# Editing an antibody Fv against a bacterial DUF7793 domain-containing protein

The target was a DUF7793 domain-containing protein from bacteria.

Target sequence: MKTESDTPFVHFLLRDGLLIATYKKGLKVNLAIARQIVQSRLDFMEFKPVATLIRSEGHMTIDKKARDFFASPEGTWGLIAAAMVPCNPFDWALGSFFLHVRKPPMPTRVFSHEDSAIKWLCKFVNEKK

Starting Fv, with heavy chain (HC) and light chain (LC) each numbered sequentially: VH: DVQLQESGPGLVKPSQSLSLTCSVTGYSITEGREWNWIRQFPGNKLEWMGYISDDGRTNYNPSLKNRVSITRDTSKNQFFLKLNSVTAEDTARYYCTRSDSEGSYWGQGTLVTVSA VL: DIVMTQSQKFMSTSVGDRVSITCKASQNIDDDLAWYQQKPGQSPKLLIYSASSRLTGVPDRFTGSGSGTDFTLTINNMKSEDLADYFCQQYKNNTYTFGAGTKLELK

This is the structural model for those sequences.
Amino acid sequence: MKTESDTPFVHFLLRDGLLIATYKKGLKVNLAIARQIVQSRLDFMEFKPVATLIRSEGHMTIDKKARDFFASPEGTWGLIAAAMVPCNPFDWALGSFFLHVRKPPMPTRVFSHEDSAIKWLCKFVNEKK
Amino acid sequence: DVQLQESGPGLVKPSQSLSLTCSVTGYSITEGREWNWIRQFPGNKLEWMGYISDDGRTNYNPSLKNRVSITRDTSKNQFFLKLNSVTAEDTARYYCTRSDSEGSYWGQGTLVTVSA
Amino acid sequence: DIVMTQSQKFMSTSVGDRVSITCKASQNIDDDLAWYQQKPGQSPKLLIYSASSRLTGVPDRFTGSGSGTDFTLTINNMKSEDLADYFCQQYKNNTYTFGAGTKLELK
């Protein structure tokens, strides 16, 4: 299994049993792009379940259909848990669709700091074993 | 919907401490946000005082670093401002606030006057 | 500290006009710049983040532009409800600072 993959939209890194997904700067994510991102994650993980840290290089937008898709059973397929870390206080596009509009079928949470996110995600990696 | 409400004494004597409470409803202060105190002086100048984040870490304006502390009570979903050794120059309207790409949420602000 | 300068404290305008409010940072802040509107008797409200991104519900007559050190908030087709103070704020390094504000007034 590869431990790293760079796609047009997201850089994937597998480290210490966690998937680290970094969204590229300036993305305007519509439904078609959202479907490609999820497919790329599934391909990279070879459809294996994983706890995921999601972060962004900033300046991204996600339209309503893409937000709905990411939170759907299809969009969350293979995610044991997801932690989101926005890159600044105003870049909440990744996080806001999970908190008050859509509830994904697995644990999700937004963190201001990456180390807190990793600590939380590690609970799900160890328990899965 | 998210709501913030400031409360606390409106009059404080010089050299004492100013203590304010922000009560938050509709959103947990332990989730992915920075919870700020910002004050507005006579003449409308705004000053960011500091924040407490979702995990309890704080960040303070360096110009206030030795006088300001921000704490929280997660069981009540409240966070607090303490400003020590106040002078008349600390007279301002104090706001608790959170702003992000989905919304801008501010309390009404509470006027605090520092006077003998 | 990063100093944010709004060189005009007051601007007179008329309904229908195009108004440009400037903000200058003392050092490069990329596009980590927000614009706030404060109407009389109200708390400030976020209009623009990331220099040019409008918050949901903000009319498209409000346009933010610029990067680096020079930023502009433009209001096209000025309306009477746009009378307010406008503040810029930087968030480049988590030590947030505001401009002194620009007050829009009717002629």
């Amino acid at each position: 299994m590869k431990t790293e993959s760079d796609t047009p939209f997201v850089h994937f890194l597998l480290r210490d049993g966690l998937l680290i997904a970094t969204y590229k700067k300036g993305l305007k994510v519509n439904l078609a792009i959202a479907r490609q991102i999820v497919q790329s994650r599934l391909d990279f993980m070879e459809f294996k379940p994983v706890a995921t840290l999601i972060r962004s290089e900033g300046h991204m937008t996600i339209d309503k259909k893409a937000r709905d898709f990411f939170a759907s059973p299809e969009g969350t397929w293979g995610l044991i848990a997801a932690a989101m870390v926005p890159c600044n206080p105003f870049d909440w596009a990744l996080g806001s669709f999970f908190l008050h509009v859509r509830k994904p079928p697995m644990p999700t949470r937004v963190f201001s700091h990456e180390d807190s996110a990793i600590k939380w995600l590690c609970k799900f990696v160890n328990e899965k074993k | 919907d998210v709501q913030l409400q400031e409360s606390g004494p409106g009059l404080v004597k010089p050299s004492q401490s100013l203590s304010l409470t922000c009560s938050v409803t509709g959103y947990s202060i332990t989730e992915g946000r920075e919870w700020n105190w910002i004050r507005q002086f006579p003449g409308n100048k705004l000053e960011w005082m500091g924040y407490i984040s979702d995990d309890g870490r704080t960040n303070y304006n360096p110009s206030l670093k030795n006088r300001v502390s921000i704490t929280r009570d997660t069981s009540k979903n409240q966070f607090f401002l303490k400003l020590n050794s106040v002078t008349a120059e600390d007279t301002a309207r104090y706001y608790c606030t959170r702003s992000d790409s989905e919304g801008s949420y501010w309390g009404q602000g509470t006027l605090v006057t520092v006077s003998a | 500290d990063i100093v944010m300068t709004q060189s005009q404290k007051f601007m007179s305008t008329s309904v229908g006009d195009r108004v440009s409010i400037t903000c200058k940072a003392s050092q490069n802040i990329d596009d980590d710049l927000a614009w706030y509107q404060q109407k009389p008797g109200q708390s400030p409200k976020l209009l623009i983040y990331s220099a040019s991104s409008r918050l949901t519900g903000v009319p498209d007559r409000f346009t933010g532009s610029g990067s680096g050190t020079d930023f502009t908030l433009t209001i096209n087709n000025m309306k009477s409800e746009d009378l307010a103070d406008y503040f810029c704020q930087q968030y480049k390094n988590n030590t947030y600072t505001f401009g002194a504000g620009t007050k829009l007034e009717l002629k």

All structures and binding changes here were computed rather than measured, with each variant judged by a prediction model's score for its interface.

## Candidate 1: HC R57G

HC R57, in CDR-H2, was replaced with glycine. The arginine had packed against the target's H113, formed a salt bridge with its D115 and hydrogen-bonded to its S116.

Computed binding went down sharply, and the starting design remained the incumbent. The model could not place the variant with confidence. Glycine has no side chain to supply packing or charge, so the loss of those interactions was the likely cause.

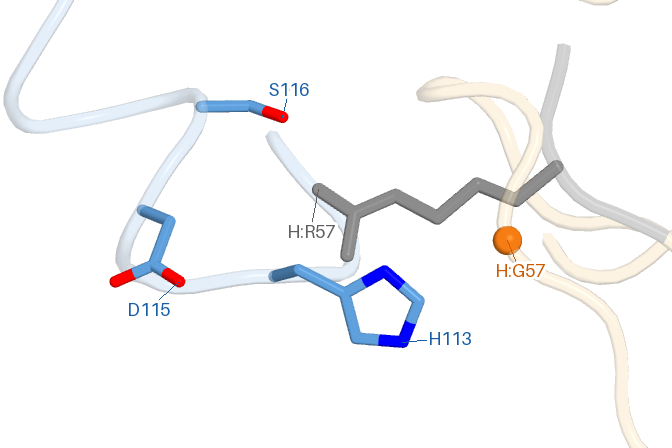
HC R57G beside the target's H113, D115 and S116, with the old side chain gray, the new one orange and target residues blue. In every panel, a dashed line is a polar contact in that particular model; only those that persist from model to model count as bonds in the text.

## Candidate 2: HC S99V

HC S99V put a branched hydrophobic residue into CDR-H3, where serine had only grazed the target's P89 and F90.

By the score, the candidate was about level with the incumbent and was not kept. Valine packed against the target's F90, while HC E34, D100 and S101 gained contacts with its P89, the last through a backbone hydrogen bond. These additions did not explain the flat result.

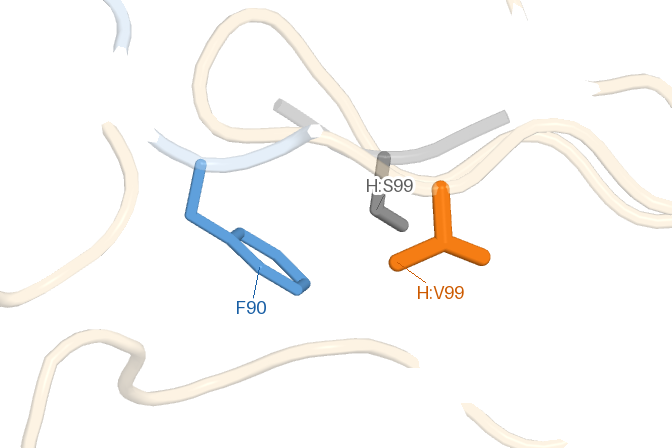
HC S99V with the target's F90.

## Candidate 3: HC S53Y

HC S53, in CDR-H2, had made only faint contact with the target's S112 and H113. This edit substituted the much larger tyrosine.

Predicted affinity was essentially unchanged, so the incumbent stayed. The ring packed against both target residues, HC E34 packed on the target's P89, and HC E102 formed a salt bridge with its R67. There appeared to be room for bulk here, but no reward for it.

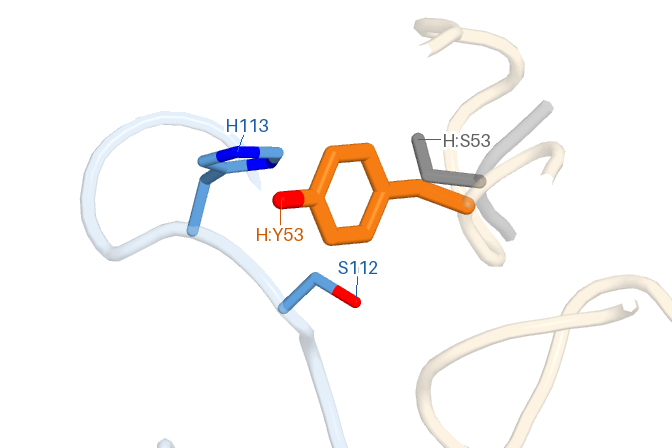
HC S53Y with the target's S112 and H113.

## Candidate 4: HC D55Q and HC S101E

HC D55Q altered a CDR-H2 aspartate that had hydrogen-bonded to the target's H113 and S116 while lying near its similarly charged D115. HC S101E altered a CDR-H3 serine that had brushed the target's F90, W92 and A93.

The pair was predicted to diminish binding greatly and was discarded. No reliable pose emerged. Glutamine may have disturbed the hydrogen bonds, or glutamate may have sat poorly against a hydrophobic patch; this candidate could not separate the two.

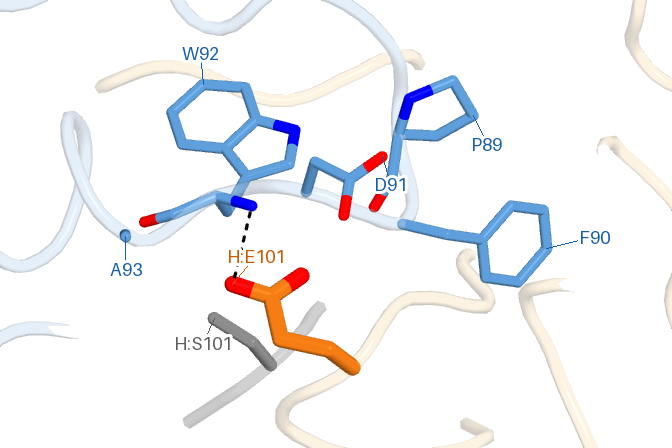
HC S101E with the target's P89, F90, D91, W92 and A93.

## Candidate 5: HC G32I and HC D55L

HC G32I added a side chain in CDR-H1, where glycine had lightly touched the target's W92, V110, F111 and S112. HC D55L replaced the aspartate bonded to the target's H113 and S116.

This candidate was far inferior by the score, and the incumbent held. Its binding mode was uncertain. Leucine cannot make side-chain hydrogen bonds, and isoleucine might have crowded the interface, so either edit could have been responsible.

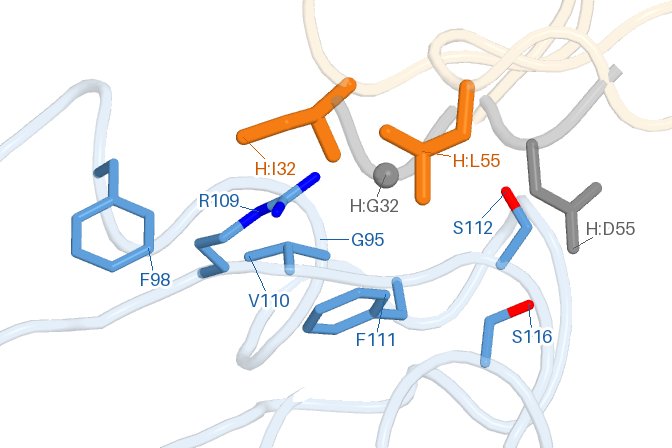
HC G32I and HC D55L with the target's G95, F98, R109, V110, F111, S112 and S116.

## Candidate 6: HC R33Y

HC R33, in CDR-H1, had packed against the target's W92. It was exchanged for tyrosine.

Computed binding went up, and this candidate became the incumbent. Tyrosine kept the contact with the target's W92. Elsewhere, HC S101 gained a backbone-to-backbone hydrogen bond with the target's F90, and LC Y49 packed against its D91. A neutral aromatic ring probably suited the tryptophan better than a flexible, charged chain, and may have helped neighbouring loops settle.

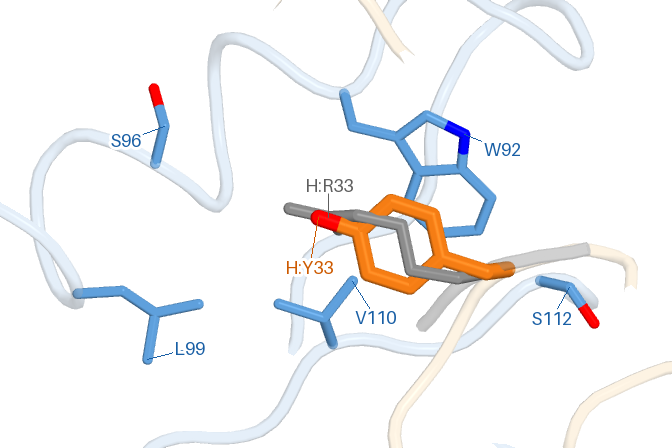
HC R33Y with the target's W92, S96, L99, V110 and S112.

## Candidate 7: HC Y33L and HC D54N

HC Y33L replaced the ring lying against the target's W92. HC D54N neutralized a CDR-H2 aspartate that had packed on the target's F111 and hydrogen-bonded to the backbone and side chain of its S112.

Together they were expected to reduce affinity, and neither was retained. Leucine left the target's W92 for its P86 and P89 and made a backbone hydrogen bond to its S112. Asparagine kept the bonds to that serine and added one to the target's V110 backbone. Despite a few gains elsewhere, the HC S101 and LC Y49 contacts acquired in candidate 6 disappeared. Losing the aromatic pairing, the negative charge or both could have accounted for the decline.

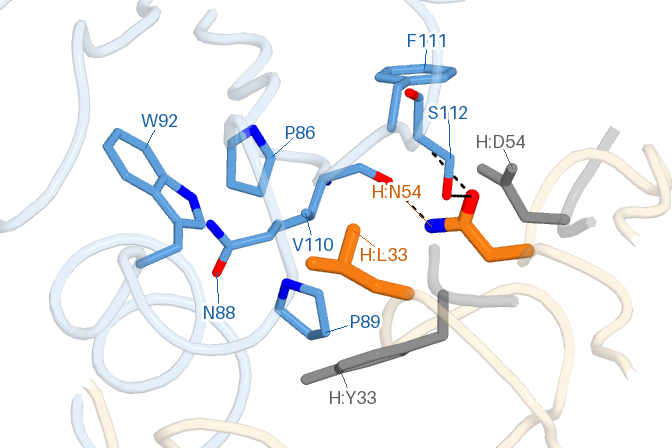
HC Y33L and HC D54N with the target's P86, N88, P89, W92, V110, F111 and S112.

## Candidate 8: HC Y51R and LC Y96I

Two tyrosines were replaced, by HC Y51R in CDR-H2 and LC Y96I in CDR-L3. The first had had no consistent target contact, and the second had only skimmed the target's P89.

The combination was predicted to boost binding, and both edits joined HC R33Y in the new incumbent. Arginine just reached the target's P89, and isoleucine its F90. In CDR-H3, HC D100 now packed on the target's F90 and HC E102 on its W92, while HC S99 lost its packing on that phenylalanine. The benefit may have come indirectly, through a better-seated loop, and neither edit could be credited alone.

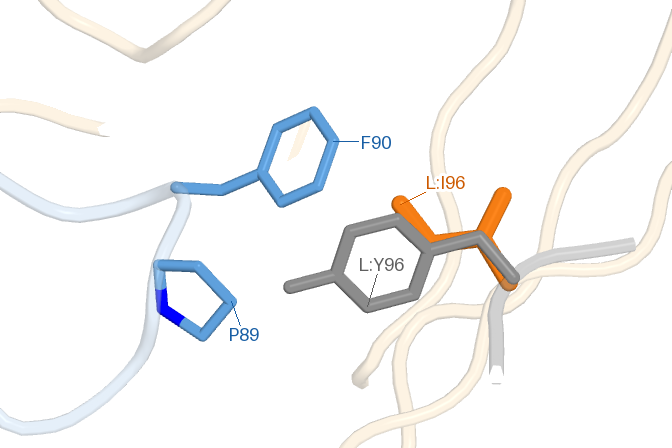
LC Y96I with the target's P89 and F90.

## Candidate 9: HC D55N and LC Y49G

HC D55N converted the acid bonded to the target's H113 and S116 into an amide. LC Y49G removed a framework ring that by then had only marginal contact with the target's D91.

Computed binding went down steeply, leaving the incumbent in place. The prediction gave no trustworthy complex. Asparagine preserves size but changes charge and hydrogen bonding, while glycine could have left a gap beside CDR-H3. Their effects could not be disentangled.

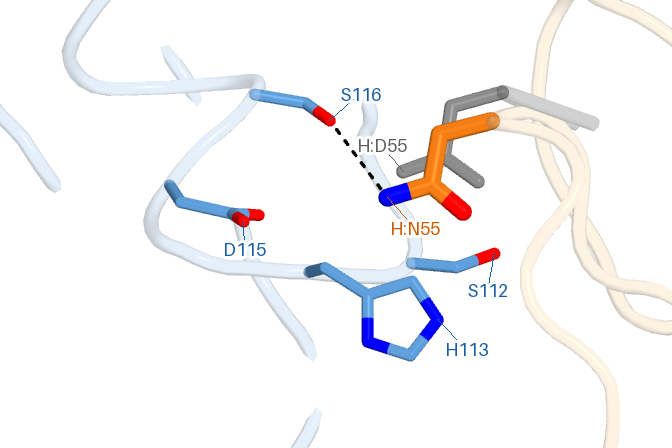
HC D55N with the target's S112, H113, D115 and S116.

## Candidate 10: HC E34Q and HC R57H

HC E34Q neutralized a CDR-H1 glutamate packed against the target's P89. HC R57H shortened the residue that had rested on the target's H113 and paired with its D115.

The result was inferior by the score and was set aside. Both new residues kept their packing, and HC Y33 gained a backbone hydrogen bond to the target's S112, but the salt bridge was gone. As with HC R57G, that loss was a plausible cause, although HC E34Q may have contributed.

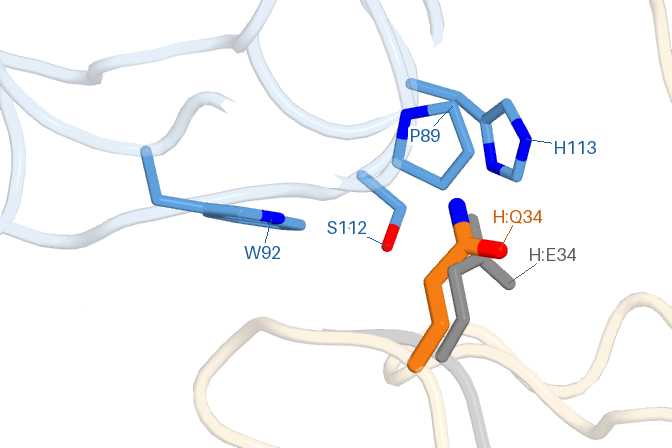
HC E34Q with the target's P89, W92, S112 and H113.

## Candidate 11: HC E102P

Proline took the place of HC E102, a CDR-H3 residue that had packed against the target's W92.

This edit was expected to reduce affinity substantially and was not carried forward. Proline packed on the target's W92 and S96, but HC D100 lost its packing on the target's F90. That modest change hardly explained so large a drop. Proline's constrained backbone and missing amide hydrogen may have distorted the loop.

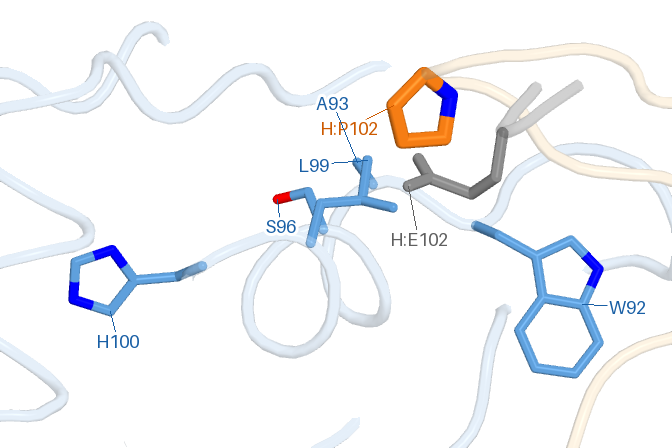
HC E102P with the target's W92, A93, S96, L99 and H100.

## Candidate 12: HC R51L and HC D54H

HC R51L replaced the arginine at the edge of the target's P89. HC D54H replaced the aspartate hydrogen-bonded to the backbone and side chain of the target's S112.

A large loss of binding was predicted, and the incumbent stood. The model found no convincing arrangement of the complex. Both edits removed a charge from CDR-H2, and histidine also added bulk at a closely fitted polar contact, so either might have done harm.

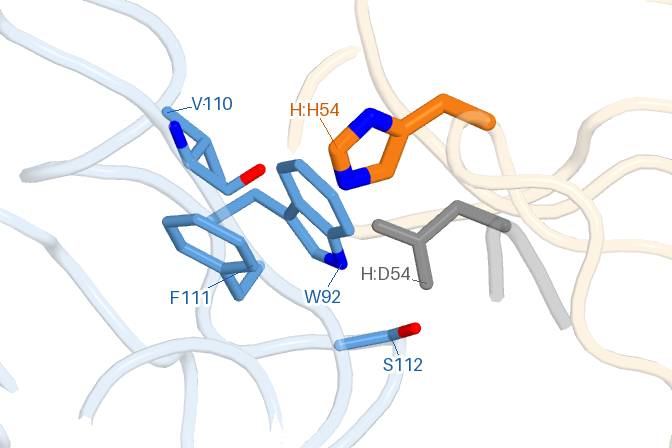
HC D54H with the target's W92, V110, F111 and S112.

## Candidate 13: HC D54H

HC D54H was next tested alone, again replacing the aspartate bonded to the target's S112.

It was far inferior by the score and was rejected. Histidine kept those bonds, reached the target's V110 backbone and packed on its F111, and several other residues gained contacts. However, HC T30 lost its backbone hydrogen bond to the target's R109, and HC D55 lost its bond to the target's S116. The ring may have displaced its neighbours. This edit alone was enough for a drop like that of candidate 12.

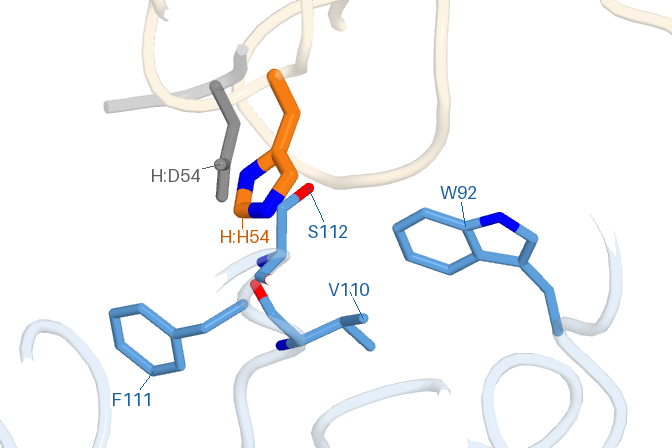
HC D54H with the target's W92, V110, F111 and S112.

## Candidate 14: HC S99V

HC S99V returned in the current incumbent, where the serine had only slight contact with the target's F90.

Computed binding stayed about the same, and serine was retained. Valine packed on the target's F90, as it had in candidate 2. In both backgrounds, the extra hydrophobic contact seemed to add little.

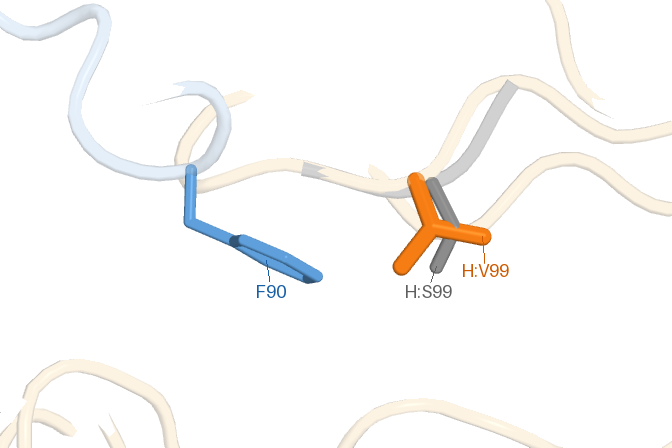
HC S99V with the target's F90.

## Candidate 15: HC D54S and HC S99D

HC D54S shortened the side chain bonded to the target's S112. HC S99D introduced an acid where serine had grazed the target's F90.

These edits were predicted to diminish binding, so the incumbent was unchanged. HC S54 still bonded to the target's S112, as HC E34 now did, while HC D99 only brushed its P89 and F90. HC T30 lost its bond to the target's R109. Charge beside a hydrophobic patch may have been costly. Still, every candidate lacking HC D54 had declined while any modelled pose kept bonds to that serine, suggesting that the aspartate's charge or geometry mattered.

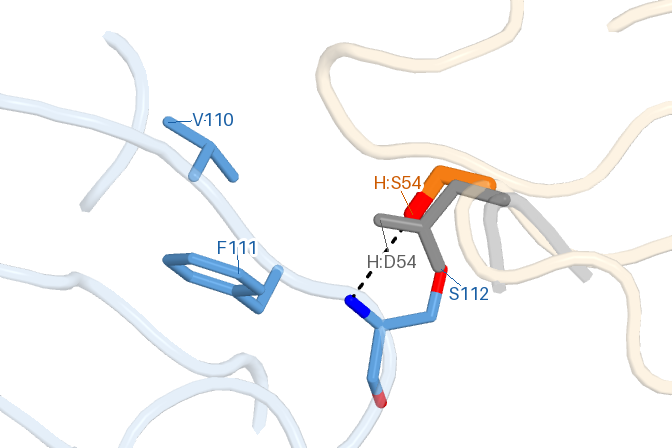
HC D54S with the target's V110, F111 and S112.

## Candidate 16: HC D55Q

HC D55Q was tested by itself. The aspartate had hydrogen-bonded to the target's H113 and S116, close to its acidic D115.

Computed binding went down heavily, and the edit was dropped. Glutamine packed against the target's F111, H113 and S116 but made neither hydrogen bond. HC S53 gained a bond and packing with the target's H113, and HC Y27 packed on its H100, while HC T30 lost its bond to its R109. The aspartate's hydrogen bonds apparently outweighed any repulsion from the nearby acid, consistent with the other candidates edited here.

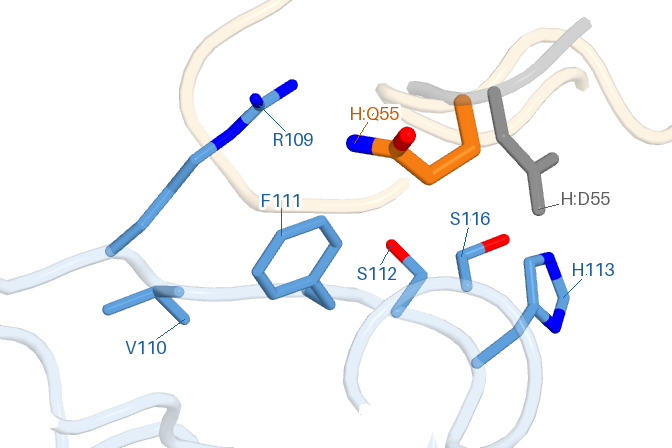
HC D55Q with the target's R109, V110, F111, S112, H113 and S116.

## The final design

The best design was candidate 8, carrying HC R33Y, HC Y51R and LC Y96I. It was expected to enhance affinity greatly over the start, and its interface was predicted with confidence.

Final sequence: VH: DVQLQESGPGLVKPSQSLSLTCSVTGYSITEGYEWNWIRQFPGNKLEWMGRISDDGRTNYNPSLKNRVSITRDTSKNQFFLKLNSVTAEDTARYYCTRSDSEGSYWGQGTLVTVSA VL: DIVMTQSQKFMSTSVGDRVSITCKASQNIDDDLAWYQQKPGQSPKLLIYSASSRLTGVPDRFTGSGSGTDFTLTINNMKSEDLADYFCQQYKNNTITFGAGTKLELK

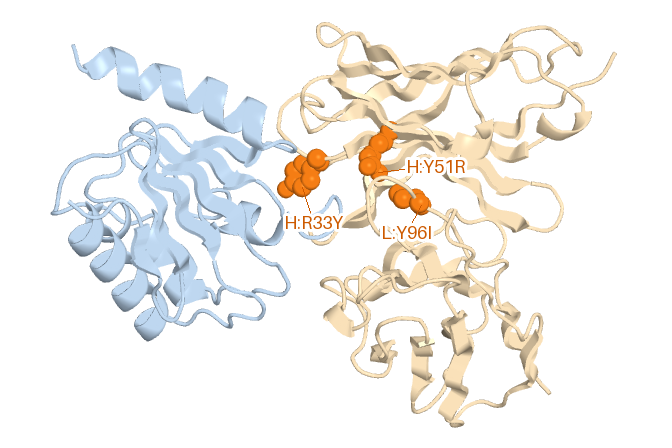
The final complex, with the target pale blue, the binder pale orange and side chains that differ from the start as orange spheres.

## What the predictions favor for this target

The target's polar stretch from S112 to S116 favored short acids at HC 54 and 55 and arginine at HC 57. HC D54 bonded to the target's S112, HC D55 to its H113 and S116, and HC R57 paired with its D115. Every candidate altering one of these fared worse, and single edits confirmed the sensitivity of each position.

The hydrophobic patch formed by the target's P89, F90 and W92 favored an aromatic ring at HC 33, with HC E34, LC Y91 and HC residues 100 to 102 fitted around it. HC R51 and LC I96 helped as a pair. HC T30 against the target's R109, and LC D31 and S50 against its H59, completed the interface but were never varied.

The predictions argued against proline at HC 102, against trading CDR-H2's charged hydrogen bonds for packing, and against removing HC D55 just because a like charge lay nearby. Extra bulk at HC 53 or 99 was tolerated but brought no predicted gain.